Mutating a minibinder against integration host factor subunit beta

The target is integration host factor subunit beta from Bacteroidota.

Target sequence: MTKSEIVNEIAVRTGLEKTAIAETIDNFFVVVKNSMVSGSNIYLRGFGTFELKMRKTKVARNIKRNTSLVVPAHHVARFKPAKEFAAQIKESKILIDKL

Starting minibinder: DDKDEVAAKIAAAKPEMLLYIIIKAAENDGSPEENRQIVRNYAKNPKTEVRKFLKDNDIDLSEKDIDKAAKLVKKHLKKMLG

Predicted complex (target, then binder):
């Protein structure tokens, strides 16, 4: 499901103007990205947290060349679902039927 | 507080508040018109949501700046309503 499909689904469910929905979503993502690049986690009550995680320096193998590489320490972004959201996924009958 | 700093806080907060309102309307189990009415209700008195957001984020604004933020939120909610 793409952003455009999400915007369309919201517009169908609410009768709201697509362009205003899209603008709000785009501006939200701009704020989230800029804040995380600046070192902030994003806490969204009832939904989850966009978290910064640090990955330590590690040595990786280049199997093709039989050599080792140093992968420097860096940060990654991670989404941690809220407890209620994670429970909804775990208890989803549709998803359980796919196990 | 610095006028530019307040404007920056409002600009950063506005997309989250608007998205919250959109989500509330979209998640409601109702007709499109019933869900649209939720947005109309927020637009009638956006100060309640602005004050809640400021409290949740420990932002202290004057009543004048709260009024300004509420007008900006209301303007965008009206765009959504057409």
């Amino acid at each position: 499901m793409t952003k455009s499909e999400i915007v369309n689904e919201i517009a169908v469910r609410t009768g709201l103007e697509k362009t205003a929905i899209a603008e709000t979503i785009d501006n939200f993502f701009v704020v989230v990205k800029n804040s995380m690049v600046s070192g902030s986690n994003i806490y969204l009550r009832g939904f989850g947290t966009f978290e910064l995680k640090m990955r330590k320096t590690k040595v990786a193998r280049n199997i093709k060349r039989n050599t080792s590489l140093v992968v420097p320490a860096h940060h990654v972004a991670r989404f941690k679902p809220a407890k209620e959201f994670a429970a909804q996924i775990k208890e989803s009958k549709i998803l359980i039927d796919k196990l | 507080d610095d006028k530019d700093e307040v404007a920056a806080k409002i600009a950063a907060a506005k997309p989250e508040m608007l998205l919250y309102i959109i989500i509330k309307a979209a998640e409601n189990d109702g007709s499109p018109e019933e869900n649209r009415q939720i947005v109309r209700n927020y637009a009638k008195n956006p100060k309640t949501e602005v004050r809640k957001f400021l409290k949740d984020n420990d932002i202290d604004l004057s009543e004048k700046d709260i009024d300004k933020a509420a007008k900006l939120v209301k303007k965008h909610l009206k765009k959504m309503l057409g």

Every structure and every change in binding described here is a computed prediction, not a measurement.

Q: The starting design is the first template, the design a variant is built on and compared with. Is mutating its leucine 81 to tyrosine predicted to favour or disfavour binding?

A: It strongly disfavours predicted binding and is dropped. Leu81, in the binder's fourth helix, only grazes target Leu16, yet with tyrosine there the binder cannot be placed reliably. The larger ring may fit poorly, though so light a contact explains little.

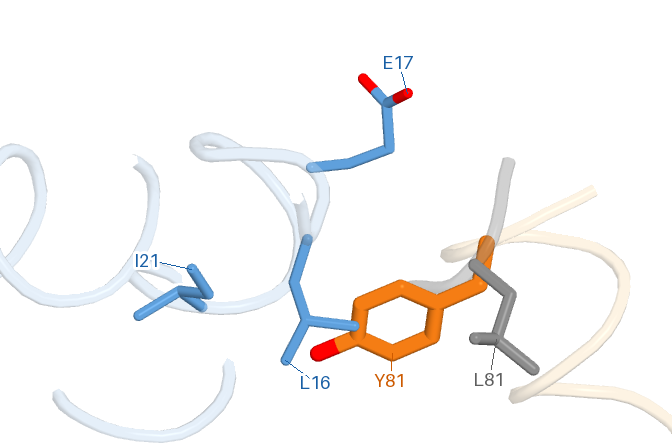
Leucine 81 to tyrosine, overlaid on the template's pose, with the old side chain in gray, the new one in orange and target Leu16, Glu17 and Ile21 in blue. Dashes in these pictures mark polar contacts in a single prediction; the text follows the consensus of the predictions, so the two can differ.

Q: Does lysine 79 to leucine improve modelled binding, or is it a liability?

A: Neither; it's predicted to be neutral, so the template stays. Lys79, in the fourth helix, brushes target Glu17, Ala20 and Glu23. Leucine still brushes the first two, and elsewhere binder Ala25 settles against target Thr14. The positive charge seems to matter little in this template.

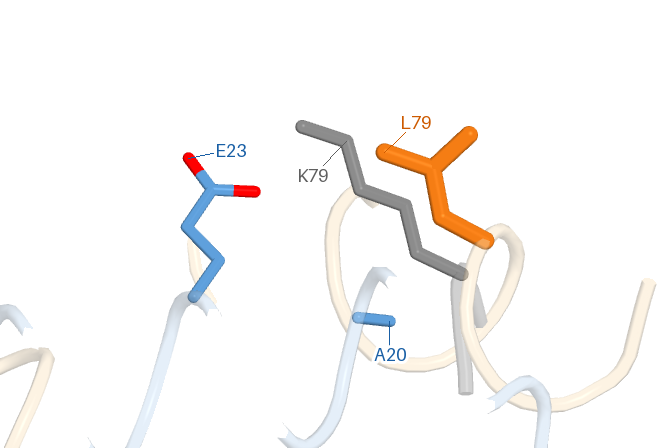
Lysine 79 to leucine, with target Ala20 and Glu23.

Q: Up, down or flat: how does glycine 82 to methionine affect predicted binding?

A: Flat, and the mutation is left behind. Gly82, the binder's last residue, lightly touches target Glu17. Methionine finds no lasting partner on the target, so its hydrophobic side chain appears to go unused.

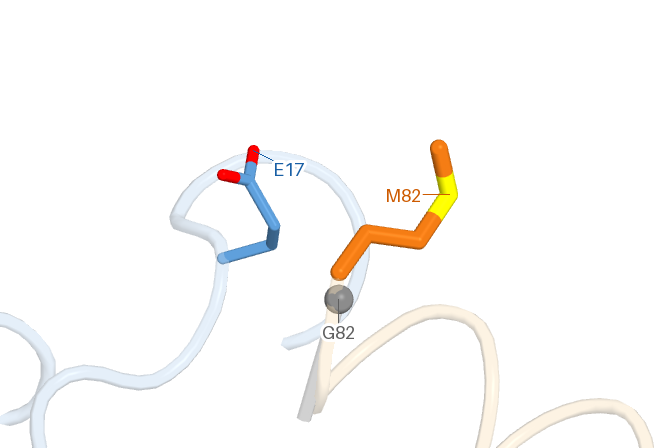
Glycine 82 to methionine, with target Glu17.

Q: True or false: the variant with asparagine 28 to aspartate and valine 39 to threonine is predicted to bind less tightly than the template.

A: True, by a wide margin, and neither mutation is kept. In the template, loop residue Asn28 has no stable target contact, while Val39 in the second helix rests against target Leu16. The variant yields no dependable complex. A hydroxyl could spoil the valine's greasy contact, but the new negative charge could also be responsible.

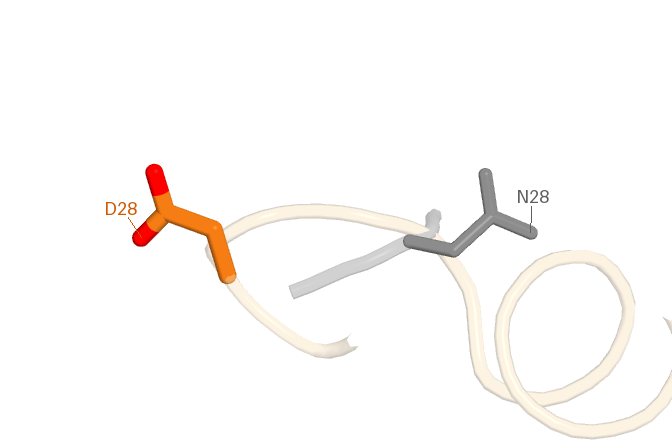
Asparagine 28 to aspartate, overlaid on the template's pose, with no target residue near enough to draw.

Q: Could you tell me whether alanine 25 to phenylalanine, with glutamate 27 to aspartate, improves predicted affinity?

A: No, predicted affinity drops sharply, and the template stands. Both sit in the binder's first helix, where Ala25 just reaches target Thr14 and Glu27 has no persistent target contact. The variant's position on the target is uncertain. There may be no room for a ring, although aspartate also suits helices less well than glutamate.

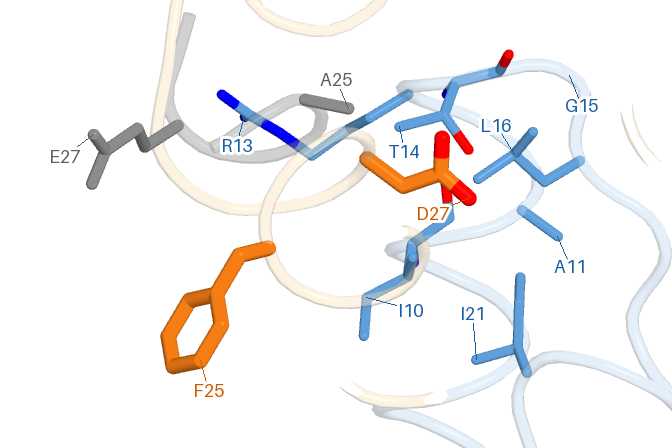
Alanine 25 to phenylalanine and glutamate 27 to aspartate, overlaid on the template's pose near target Ile10, Arg13, Thr14 and Leu16.

Q: Do leucine 19 to tyrosine and lysine 79 to arginine together favour or disfavour computed binding?

A: They heavily disfavour it and are discarded. Leu19 in the first helix lies against target Phe28, and binder Lys79 touches the target only lightly. No convincing complex emerges after the change. Since position 79 tolerates leucine, suspicion falls on the bulkier, more polar tyrosine, but arginine is not tested alone.

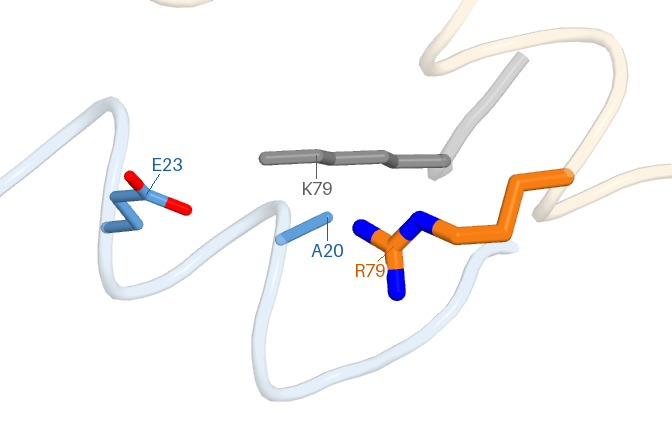
Lysine 79 to arginine, overlaid on the template's pose beside target Ala20 and Glu23.

Q: Does pairing arginine 36 to lysine with histidine 76 to glutamine improve predicted binding, or is it a liability?

A: It improves predicted binding, and this variant becomes the template. In the fourth helix, His76 hydrogen bonds to target Thr24 and the backbone of target Ala20, while leaning on target Glu23. Gln76 keeps those bonds and adds one to Glu23, plausibly because its flexible amide can both donate and accept.

In the second helix, Lys36 rests against target Gly15, giving up arginine's hydrogen bond to that backbone. Binder Ala25 also closes up to target Thr14. Glutamine offers the more obvious explanation, but the gain belongs to the pair.

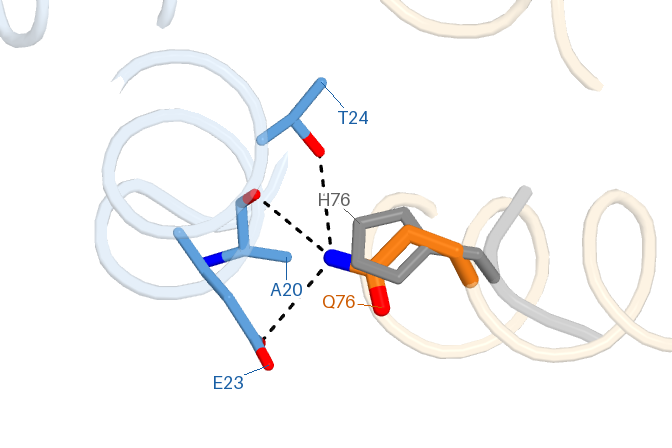
Histidine 76 to glutamine, with target Ala20, Glu23 and Thr24.

Q: Does alanine 12 to leucine send modelled binding up or down, or leave it flat?

A: Flat, so the template keeps alanine. In the first helix, Ala12 hardly reaches target Val31, whereas leucine packs against it. Binder Glu16 also gains contact with target Leu44, but binder Leu18 loses its contact with target Thr24. These changes may cancel.

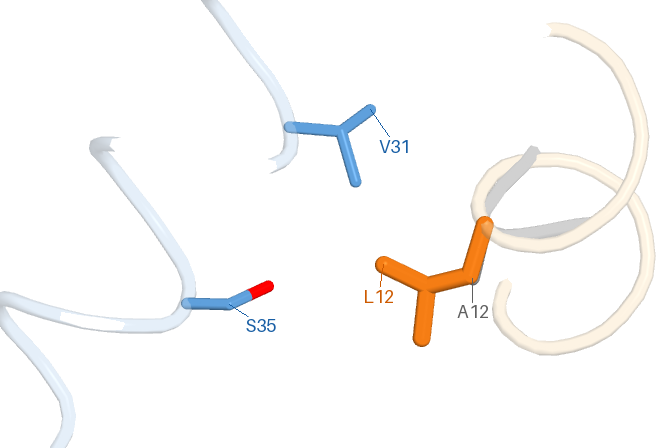
Alanine 12 to leucine, with target Val31 and Ser35.

Q: True or false: proline 32 to asparagine weakens predicted binding relative to the template.

A: True, it is predicted to bind much less tightly, and proline stays. Pro32, at the start of the binder's second helix, skims the target from Val12 to Gly15. With asparagine, the binder has no reliable placement. Those faint contacts hardly account for the loss, so proline's rigid ring may be helping to set the binder's local shape.

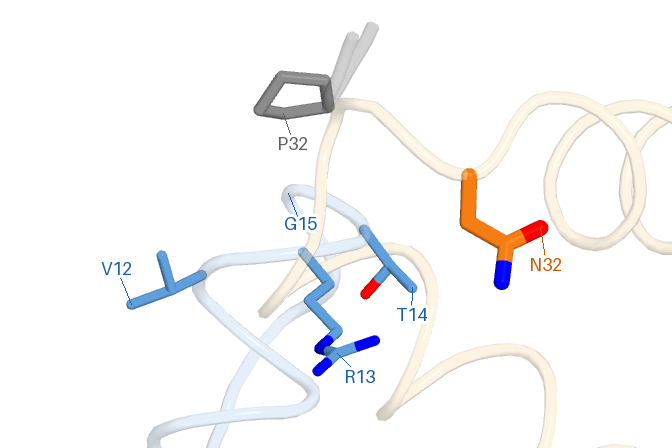
Proline 32 to asparagine, overlaid on the template's pose beside target Val12, Arg13, Thr14 and Gly15.

Q: Would you tell me whether proline 15 to alanine improves computed affinity?

A: Yes, computed affinity improves, and Ala15 joins the template. In the first helix, Pro15 sits against target Asn27 and Phe28; alanine meets target Phe28 and Val31, a more hydrophobic pair. Further along, binder Ala26 gains packing with target Ile10 as binder Ala25 eases away from target Thr14. A small, helix-friendly residue probably lets this helix seat more comfortably.

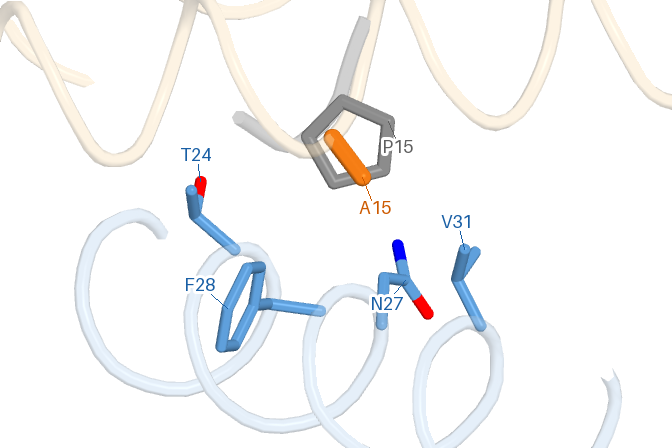
Proline 15 to alanine, with target Thr24, Asn27, Phe28 and Val31.

Q: Is glutamine 76 to phenylalanine, combined with leucine 81 to glycine, expected to favour or disfavour binding?

A: It greatly disfavours predicted binding, and the template is unchanged. The variant gives no trustworthy complex. Phenylalanine's side chain cannot make glutamine's hydrogen bonds to target Ala20, Glu23 and Thr24. Glycine removes the side chain near target Leu16 and may fray the binder's fourth helix. Either could do the damage.

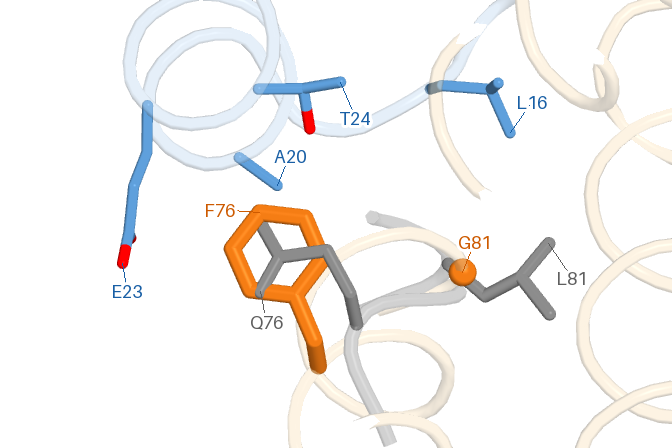
Glutamine 76 to phenylalanine and leucine 81 to glycine, with target Leu16, Ala20, Glu23 and Thr24.

Q: Do leucine 18 to histidine and proline 32 to glutamine improve modelled binding, or are they a liability?

A: They're a large predicted liability and are set aside. His18, in the first helix, keeps leucine's contact with target Thr24. Where proline only skims the surface, Gln32 hydrogen bonds to the backbone of target Val12 and presses on target Gly15.

The first helix's packing also shifts: binder Ile22 and Ala25 gain target Ile21 and Thr14 respectively, while binder Ala15 and Ala26 lose target Phe28 and Ile10. Those losses, or the missing proline, may outweigh the new contacts.

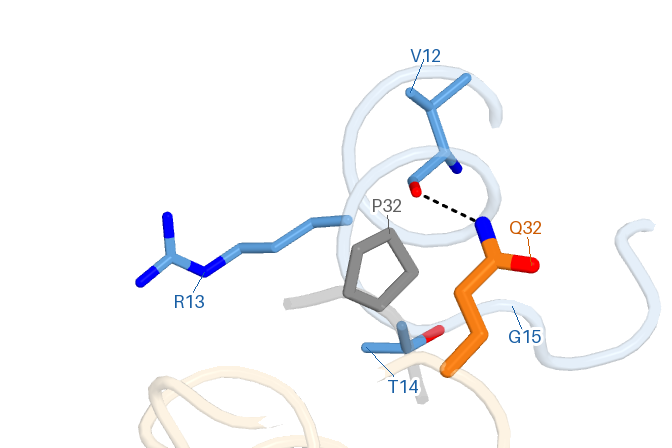
Proline 32 to glutamine, with target Val12, Arg13, Thr14 and Gly15.

Q: Up, down or flat: where does predicted binding go with alanine 15 to phenylalanine and proline 32 to tyrosine?

A: Far down, so neither is carried forward. Phe15 retains alanine's contacts with target Phe28 and Val31 and adds target Asn27. Tyr32 replaces proline's glancing contacts with packing against target Thr14. The contacts don't explain the fall, though it agrees with the other variants that remove Pro32.

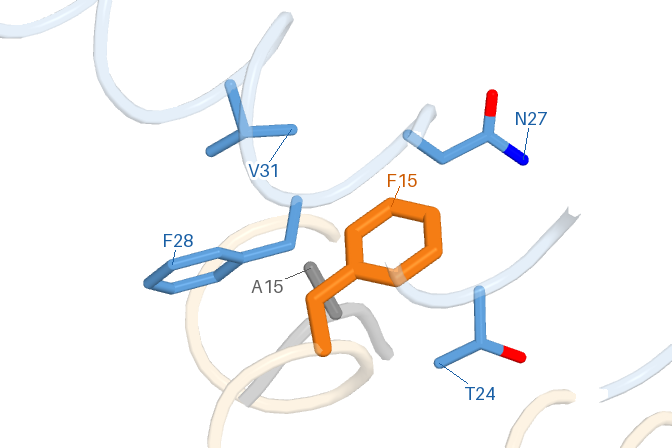
Alanine 15 to phenylalanine, with target Thr24, Asn27, Phe28 and Val31.

Q: True or false: with leucine 18 to lysine and alanine 26 to glutamine, the binder is expected to hold the target less tightly.

A: True, predicted binding is far weaker, and both are rejected. In the template's first helix, Leu18 rests on target Thr24, while Ala26 nestles against target Ile10 and hydrogen bonds through its backbone to target Arg13. The variant cannot be positioned with confidence. Long polar side chains may disrupt this close packing at either site.

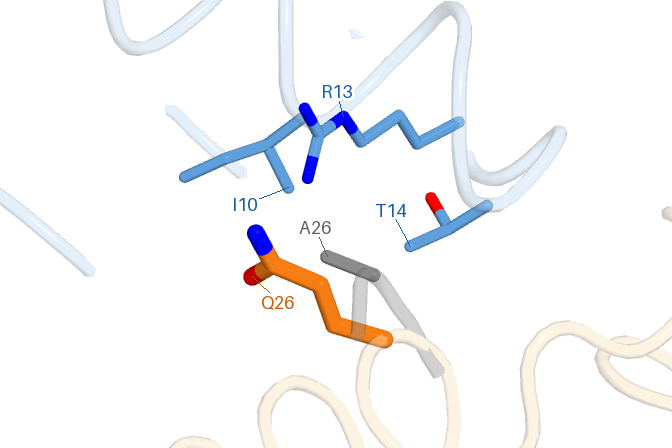
Alanine 26 to glutamine, with target Ile10, Arg13 and Thr14.

Q: May I ask whether leucine 19 to valine, with methionine 80 to isoleucine, improves predicted affinity?

A: No, predicted affinity is steady, and the template stays. Val19 still meets target Phe28. In the fourth helix, Ile80 keeps methionine's packing with target Leu16 and Ala20 and its backbone-to-backbone hydrogen bond with target Glu17, but loses target Thr24. Both replacements are aliphatic, which probably preserves enough of the hydrophobic fit.

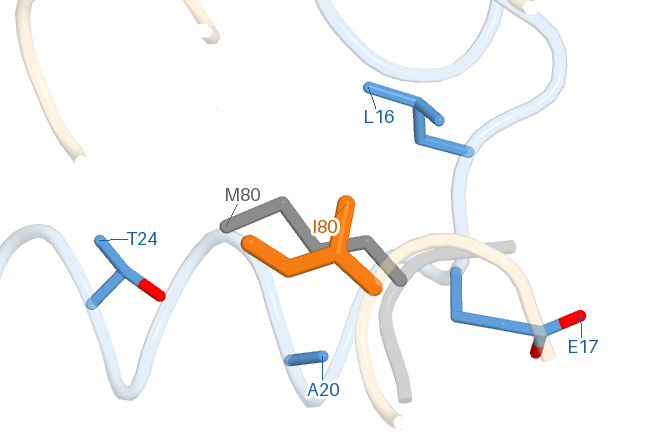
Methionine 80 to isoleucine, with target Leu16, Glu17, Ala20 and Thr24.

Q: Does alanine 25 to histidine, alongside leucine 81 to phenylalanine, favour or disfavour modelled binding?

A: It strongly disfavours it, and neither is retained. Binder Ala25 and Leu81 only graze target Thr14 and Leu16 respectively, and the variant has no dependable placement. Rings at these positions have accompanied large losses before, suggesting limited room, but the two effects cannot be separated here.

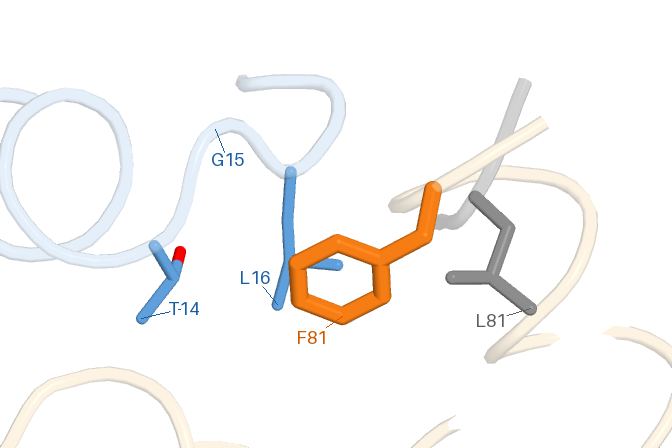
Leucine 81 to phenylalanine, overlaid on the template's pose near target Thr14, Gly15 and Leu16.

Q: Does alanine 12 to leucine, together with alanine 69 to leucine, improve predicted binding, or is it a liability?

A: It improves predicted binding, and both enter the template. Where Ala12 scarcely reaches target Val31, Leu12 lies against both Val31 and target Ile42, extending the hydrophobic contact to a strand. Position 69, in the binder's fourth helix, has no stable target contact before or after.

Leu12 alone was neutral when the template still had Pro15. Ala15 may help it reach further, or Leu69 may act within the binder; this variant cannot distinguish the two.

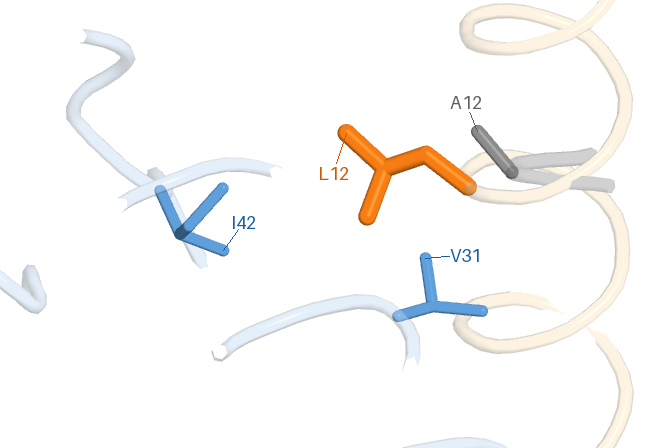
Alanine 12 to leucine, with target Val31 and Ile42.

Q: Up, down or flat: how do alanine 26 to arginine and methionine 80 to isoleucine affect computed binding?

A: Flat, so neither is adopted. Arg26 keeps alanine's contact with target Ile10 and its backbone hydrogen bond to target Arg13. It adds a salt bridge to target Glu9, but also lies against Arg13, bringing like charges together. Ile80 again keeps methionine's contacts except target Thr24. Elsewhere, binder Lys36 gains target Leu16, and binder Gln76 loses its bond to target Ala20. Gains and costs seem to balance.

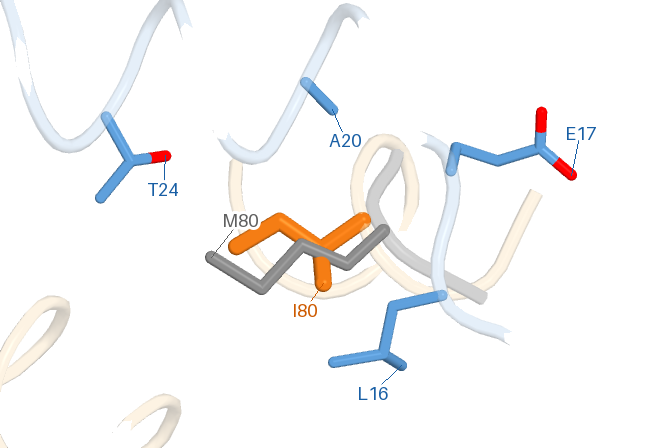
Methionine 80 to isoleucine, with target Leu16, Glu17, Ala20 and Thr24.

The best design overall carries alanine 12 to leucine, proline 15 to alanine, arginine 36 to lysine, alanine 69 to leucine and histidine 76 to glutamine. It is predicted to bind far better than the starting design, with a confidently modelled interface.

Final sequence: DDKDEVAAKIALAKAEMLLYIIIKAAENDGSPEENKQIVRNYAKNPKTEVRKFLKDNDIDLSEKDIDKLAKLVKKQLKKMLG

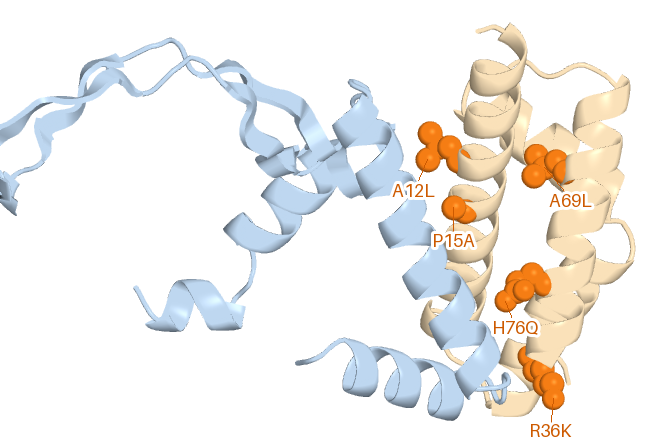
The whole final complex, with the target in pale blue, the binder in pale orange and the side chains that differ from the start as orange spheres.

For this target, the predictions favour a first helix with an aliphatic face. Binder Leu12, Ala15 and Leu19 cover the target patch of Phe28, Val31 and Ile42, while binder Ile22 and Ala26 meet target Ile10. Alanine over proline at 15 is the only gain traced to a single mutation. Hydrophobic side chains at binder positions 39 and 80 cover target Leu16, and valine at 19 with isoleucine at 80 is tolerated.

Around that packing, the predictions favour well-placed polar groups. Binder Gln76 hydrogen bonds to target Ala20, Glu23 and Thr24, and binder Asn35 to the backbone of target Arg13. Binder Lys79 ends in a salt bridge with target Glu23, although it was replaceable in the starting design.

They also favour keeping binder Pro32 and Leu81, despite their light contacts. More tentatively, since these mutations come in pairs, they argue against rings at binder position 25, phenylalanine at 76, and more polar side chains at 18, 19 and 39. An extra contact alone is no guarantee of better predicted binding.